A tyrosine on one of the target's helices, with a lysine and a methionine close by, marked the site on this bacterial exonuclease. An 84-residue minibinder was modelled against it, making contact through its second and third helices and the loop between them. None of the binders was made or assayed, so all structures and binding effects are predictions.

Target sequence: MEGYLDIETTSLNPQEGEITVVGVGIEKGKELSFFQLVGEEISSQRLIKLVKNIDILYTYNGEKFDLLFIKEKLGVDLVAFCKHKDLKFVCWENNLYGGLKKVERKLKIKRKIKGVNGYKAVMLWRRYKEFGDREALNLLLEYNKEDVINLKQLKEALNLFS

Starting binder: QLSPRGRRLVRRFKRRVRRAARRLVRNRATLSADDDTLAKILDESVDEIWAYDPRFDEDDLTAFAGEEGHAFDDRLKEFAAEDN

Predicted structure:
Amino acid sequence: MEGYLDIETTSLNPQEGEITVVGVGIEKGKELSFFQLVGEEISSQRLIKLVKNIDILYTYNGEKFDLLFIKEKLGVDLVAFCKHKDLKFVCWENNLYGGLKKVERKLKIKRKIKGVNGYKAVMLWRRYKEFGDREALNLLLEYNKEDVINLKQLKEALNLFS
Amino acid sequence: QLSPRGRRLVRRFKRRVRRAARRLVRNRATLSADDDTLAKILDESVDEIWAYDPRFDEDDLTAFAGEEGHAFDDRLKEFAAEDN
């Protein structure tokens, strides 16, 4: 099975921030199942249960961000459970630079959600926590889901380069 | 390792973020308007920089916008607490 992981946080710095959302896509055959852990649902036990049967886990910049954040905050080293492929590194080898959204545009991968970036993702969580704004939460969750779905599309596009 | 044009665009981005955030606090605009304004400035500035420096990594600009947004959120909360 192949997996796709993306997290949302309150900061880019693990020492200062917390993980707010963990999105995981699990591909078996032609089917992609999506799972999400939100806020207080996030635990090492629940995350390990999601990823324990994955052979290869894909991320975008996870070597420098997602995996480090998870190790710092949950004490979980995901590479002990599965192989990891960081698609940002593969993109760089093919002269595709910048964040996932920029690479998507270069590769003509569609993105439905507009106006959300890393800054806004932080603020959406803050509006939810501070004011109970569930529309802000829903947008953050859809943004995270779209990143995971598009990460699969990116992996498929990069396979055509080889 | 930004080009001279890229470096000028980063400085312009920082000025735009600070100016927008100060104006929003001064006017006591809604927090969602602040979120959208800074998010738009970030996306526009990254696109402009990338036209000259395609290897540019936007994480530093995202962090800067986050720091300025946190600082101005804190100022708005202080005003609300003082008004009560």
């Amino acid at each position: 099975m192949e997996g796709y992981l993306d997290i949302e946080t309150t900061s880019l710095n693990p020492q200062e921030g917390e993980i707010t959302v963990v999105g995981v896509g699990i591909e078996k055959g032609k089917e992609l199942s999506f799972f999400q852990l939100v806020g207080e649902e996030i635990s090492s036990q629940r995350l390990i249960k999601l990823v324990k049967n994955i052979d290869i886990l894909y991320t975008y910049n996870g070597e420098k961000f997602d995996l480090l954040f998870i190790k710092e905050k949950l004490g979980v080293d995901l590479v002990a459970f599965c192989k990891h492929k960081d698609l940002k590194f593969v993109c760089w080898e093919n002269n595709l630079y910048g964040g996932l959204k920029k690479v998507e545009r270069k590769l003509k991968i569609k993105r439905k959600i507009k106006g959300v970036n890393g800054y806004k993702a932080v603020m959406l969580w803050r509006r939810y926590k501070e004011f109970g704004d569930r529309e802000a939460l829903n947008l953050l969750l859809e943004y995270n889901k779209e990143d995971v779905i598009n990460l699969k599309q990116l992996k498929e596009a990069l396979n055509l380069f080889s | 390792q930004l080009s001279p044009r890229g470096r000028r665009l980063v400085r312009r981005f920082k000025r735009r973020v600070r100016r927008a955030a100060r104006r929003l606090v001064r006017n006591r605009a809604t927090l969602s308007a602040d979120d959208d304004t800074l998010a738009k400035i970030l996306d526009e500035s990254v696109d402009e920089i990338w036209a000259y420096d395609p290897r540019f990594d936007e994480d530093d600009l995202t962090a800067f916008a986050g720091e300025e947004g946190h600082a101005f959120d804190d100022r708005l909360k202080e005003f609300a607490a003082e008004d009560n």

Each design carried one binder mutation and was compared with the parent sequence, meaning the best design up to that point.

## Design 1: Phe72

Valine in place of Phe72, in the binder's third helix, was predicted to be advantageous. Neither side chain kept a steady contact with the target, so the interface did not explain the gain, which may have come from packing within the binder. Val72 was carried forward.

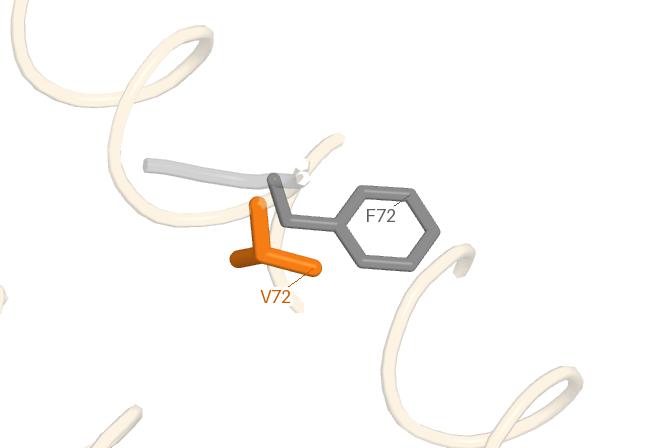
Valine (orange) in place of Phe72 (gray), with no target residue, blue in other close-ups, near enough to draw. Throughout, dashed lines are the polar contacts of just the one model drawn; a bond that most other predictions lack is treated as absent in the text.

## Design 2: Arg55

In the binder's loop, phenylalanine in place of Arg55 was predicted to be damaging. The arginine had lain against target Tyr97 and hydrogen-bonded to it. Phenylalanine kept the packing and also reached target Trp92, but lost the hydrogen bond, suggesting that extra aromatic contact was a poor substitute. Arg55 stayed.

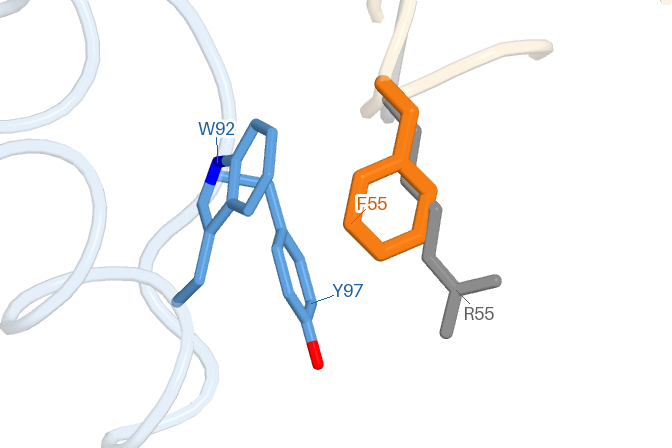
Phenylalanine in place of Arg55, beside target Trp92 and Tyr97.

## Design 3: Asp35

Glutamate in place of Asp35, in the second helix, was predicted to be strongly damaging and was dropped. Both acids touched target Met123 and formed a salt bridge with target Arg127, and glutamate added packing against that arginine. The contacts did not account for the loss, though the longer side chain may have fitted less comfortably.

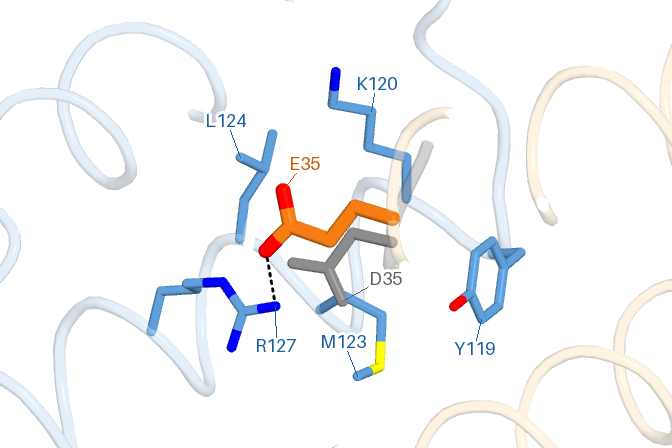
Glutamate in place of Asp35, with target residues including Met123 and Arg127.

## Design 4: Asp43

The prediction for glutamine in place of Asp43, further along the second helix, was severely damaging. The aspartate had formed a salt bridge with target Lys101 and a hydrogen bond with target Asn117. The variant could not be placed reliably on the target, but losing the charge that paired with the lysine was a plausible cause. Asp43 was retained.

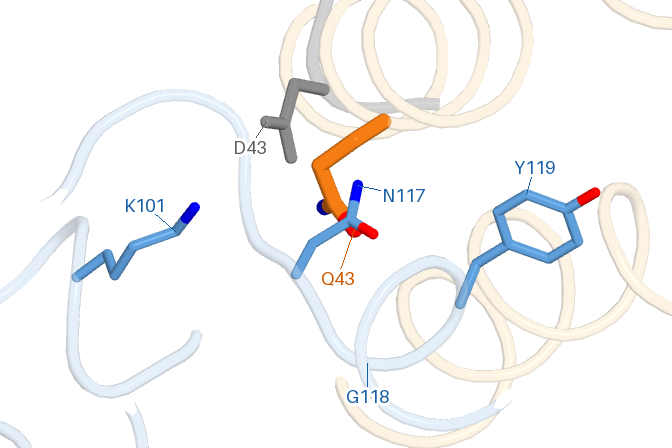
Glutamine in place of Asp43, overlaid on the parent's pose near target Lys101, Asn117, Gly118 and Tyr119.

## Design 5: Gly66

With proline in place of Gly66, the predicted effect was highly damaging. The glycine, in the third helix, had only grazed target Tyr119, and the variant had no trustworthy binding pose. Proline cannot donate a backbone hydrogen bond, so it probably distorted the helix. The parent sequence kept glycine.

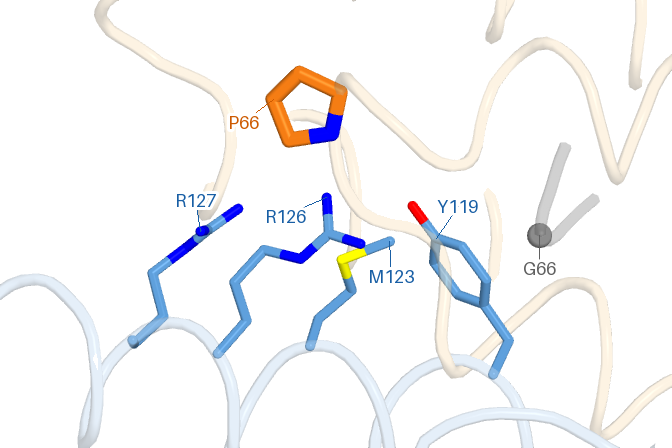
Proline in place of Gly66, overlaid on the parent's pose near target Tyr119, Met123, Arg126 and Arg127.

## Design 6: Arg55

Aspartate in place of Arg55, in the loop, was predicted to be strongly damaging and was discarded. Like phenylalanine, it rested against target Tyr97 without the hydrogen bond. Elsewhere, binder Asp35 and Asp73 both lost their salt bridges to target Arg127. Reversing the charge may have shifted the binder, which would explain a heavier penalty than phenylalanine incurred.

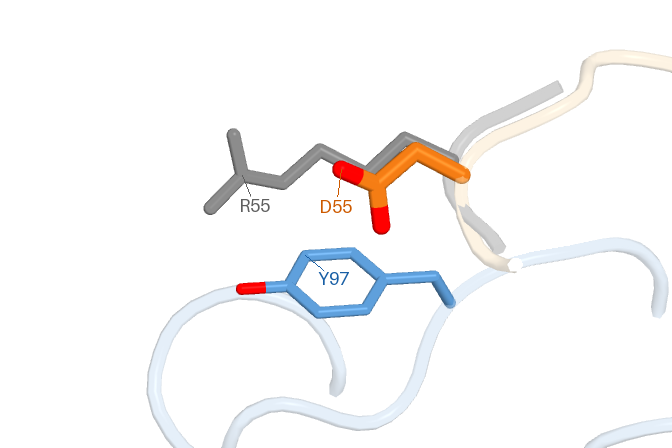
Aspartate in place of Arg55, next to target Tyr97.

## Design 7: Asp73

In the third helix, tyrosine in place of Asp73 was predicted to be strongly advantageous. The aspartate had paired with target Arg126 and Arg127, but sat near the like charge of target Glu130. Tyrosine lay against the target's Met123, Arg126, Glu130 and Phe131, hydrogen-bonding to Glu130 and the Arg126 backbone, while binder Asp74 picked up a salt bridge to target Arg126. Broader packing and relief from repulsion probably outweighed the lost ion pairs. Tyr73 joined Val72 in the parent sequence.

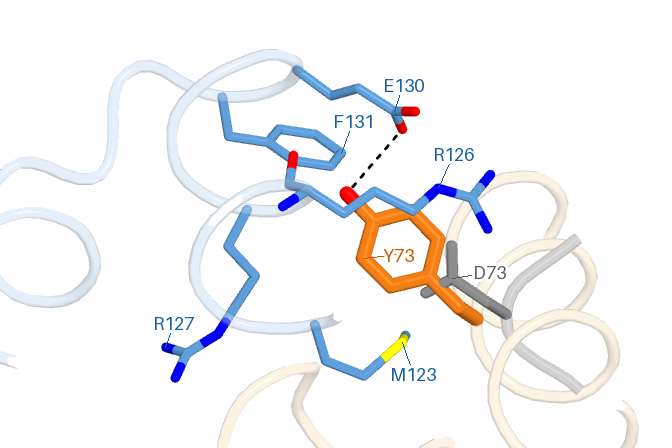
Tyrosine in place of Asp73, among target Met123, Arg126, Arg127, Glu130 and Phe131.

## Design 8: Phe79

Leucine in place of Phe79, late in the third helix, was predicted to be tolerated, with no real change. Neither residue made lasting contact with the target, consistent with a position outside the interface. The mutation was not kept.

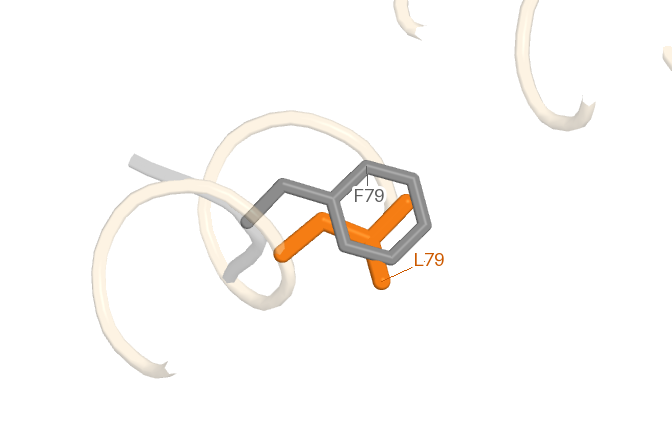
Leucine in place of Phe79, with no target residue close enough to show.

## Design 9: Leu38

A severely damaging effect was predicted for phenylalanine in place of Leu38, in the second helix. Leucine had sat against target Tyr119, and no dependable pose emerged for the variant. The larger, rigid ring may have found too little room beside that tyrosine. Leu38 remained.

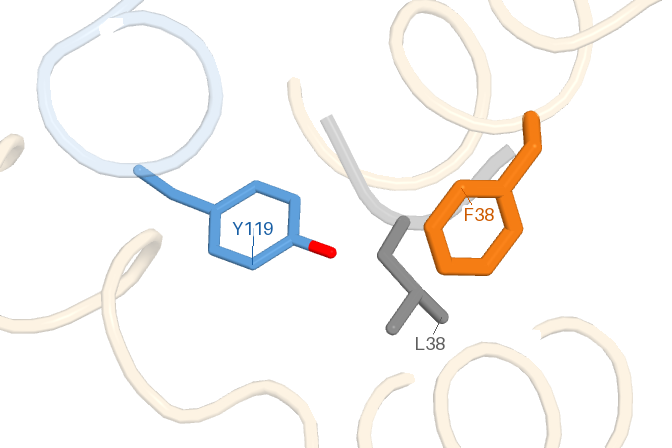
Phenylalanine in place of Leu38, overlaid on the parent's pose beside target Tyr119.

## Design 10: Asp34

Valine in place of Asp34, also in the second helix, was predicted to be advantageous. Both residues merely brushed target Tyr119. Elsewhere, binder His70 gained a backbone hydrogen bond with target Arg126, and binder Tyr73 lost its two hydrogen bonds while adding packing against target Arg127. These mixed changes offered no clear cause, but suggested that the value of Tyr73 did not depend on those bonds. Val34 entered the parent sequence.

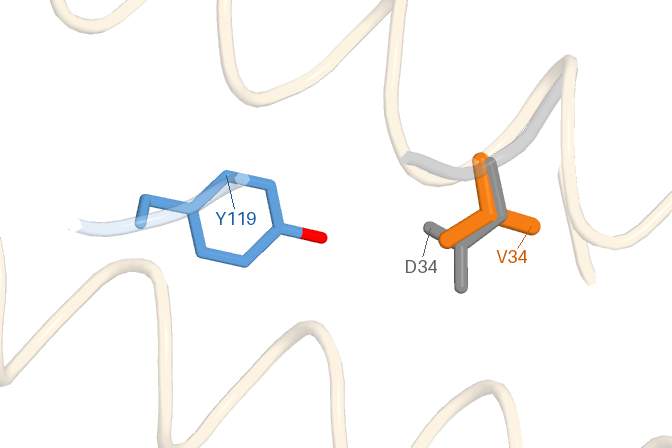
Valine in place of Asp34, near target Tyr119.

## Design 11: Asp36

Glutamate in place of Asp36, in the second helix, was predicted to be tolerated, ranking level with the parent sequence. A salt bridge to target Lys120 dwindled to a glancing contact, so that pairing appeared to contribute little. Asp36 was left in place.

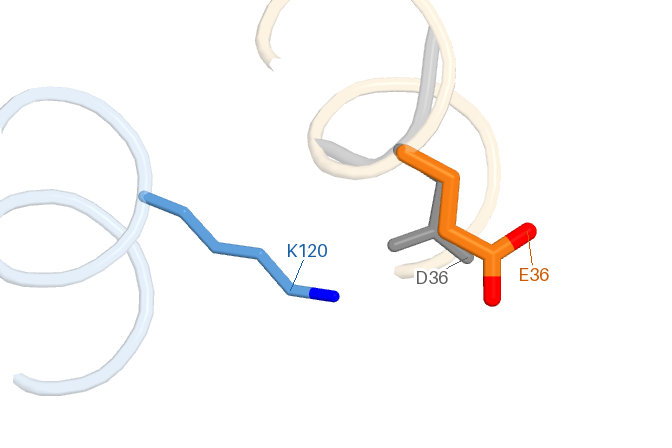
Glutamate in place of Asp36, beside target Lys120.

## Design 12: Ala65

Tryptophan in place of Ala65, in the third helix, was predicted to be highly damaging and was rejected. Both side chains met target Tyr119, but with tryptophan present, binder Ala39 lost its contact with that ring. Binder Asp35 also left target Met123, and binder Arg55 lost its hydrogen bond to target Tyr97. The added bulk probably levered the binder out of position.

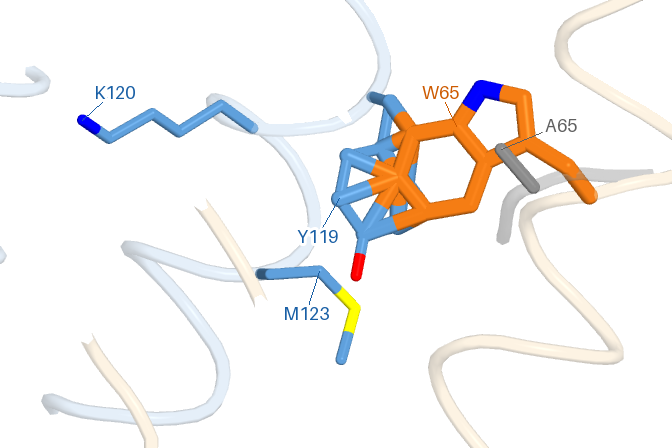
Tryptophan in place of Ala65, with target Tyr119, Lys120 and Met123.

## Design 13: Leu31

For arginine in place of Leu31, early in the second helix, the prediction was neutral. Arginine lay against target Arg127 and Phe131 as leucine had, perhaps using the hydrocarbon stretch of its side chain. Although tolerated, the mutation was not carried forward.

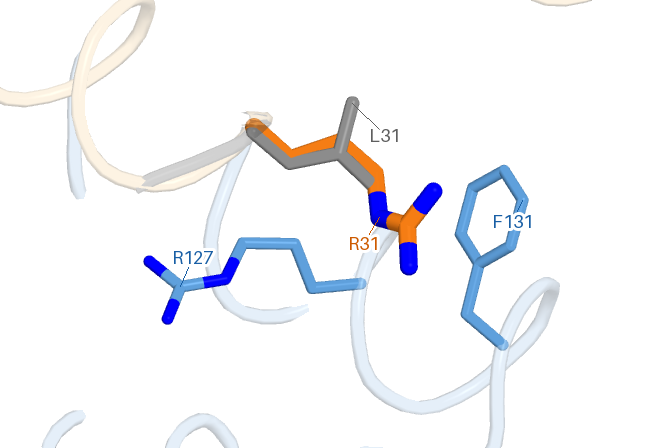
Arginine in place of Leu31, alongside target Arg127 and Phe131.

## Design 14: Thr62

Phenylalanine in place of Thr62, in the third helix, was predicted to be tolerated without benefit. The ring kept threonine's contacts with target Gly118 and Tyr119, and exchanged target Leu12 for Asn117. This position seemed to have more room than binder positions 38 and 65. Thr62 stayed.

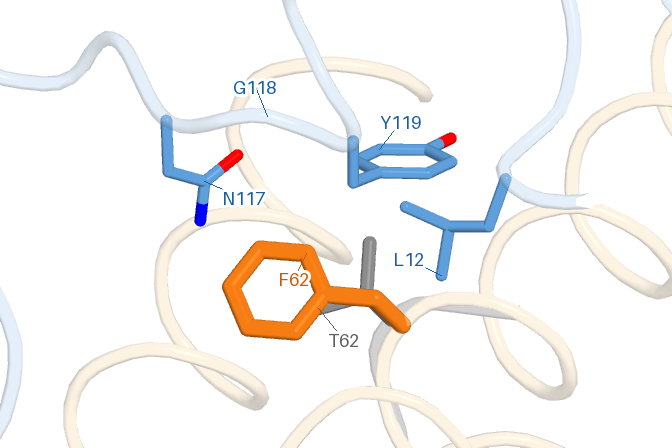
Phenylalanine in place of Thr62, near target Leu12, Asn117, Gly118 and Tyr119.

## Design 15: His70

Also in the third helix, asparagine in place of His70 was predicted to make little difference. It preserved the packing on target Met123 and a hydrogen bond to target Arg126, though the backbone bond disappeared. A smaller polar residue apparently served about as well, and the parent sequence kept His70.

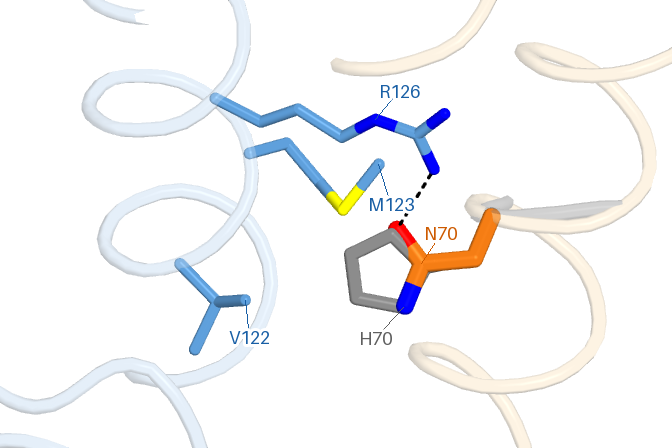
Asparagine in place of His70, with target Val122, Met123 and Arg126.

## Design 16: Asp36

Threonine in place of Asp36, in the second helix, was predicted to be tolerated, but brought no gain and was not adopted. It removed the charge and only skimmed target Lys120. Together with the glutamate result, this suggested that the salt bridge was dispensable.

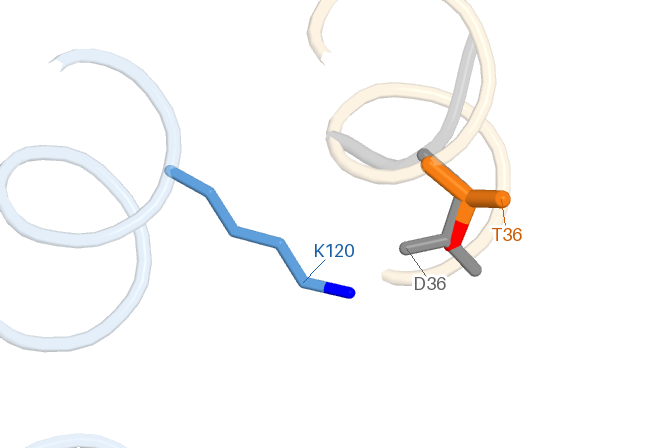
Threonine in place of Asp36, next to target Lys120.

## What the predictions favored

Design 10 was the best overall. It combined Val34, Val72 and Tyr73, had a confidently modelled interface, and was predicted to bind far better than the starting binder.

Final sequence: QLSPRGRRLVRRFKRRVRRAARRLVRNRATLSAVDDTLAKILDESVDEIWAYDPRFDEDDLTAFAGEEGHAVYDRLKEFAAEDN

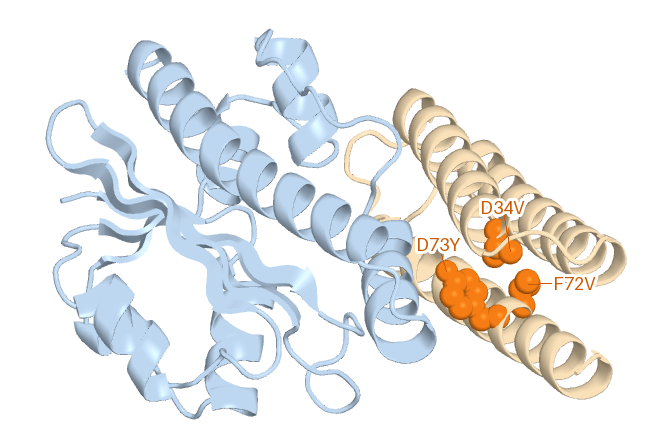
The final complex, with the target in pale blue, the binder in pale orange and the side chains that differ from the start as orange spheres.

The predictions favored a close fit around target Tyr119, supplied by binder Leu38, Ala39, Thr62 and Ala65. They also favored aspartate at binder position 35, facing target Arg127, and at 43, facing target Lys101 and Asn117, along with an arginine at 55 that could hydrogen-bond to target Tyr97. The largest gain came at binder position 73, where tyrosine suited the patch around target Met123, Arg126 and Phe131 better than an acid did. Valines at binder positions 34 and 72 helped for reasons the contacts left unclear, while positions 31, 36, 62, 70 and 79 accepted the substitutions tried.

The binder changes to avoid, on these predictions, were large aromatic rings at 38 or 65, proline at 66, a longer acid at 35, a neutral amide at 43, and replacements at 55 that gave up the hydrogen bond, especially an acidic one.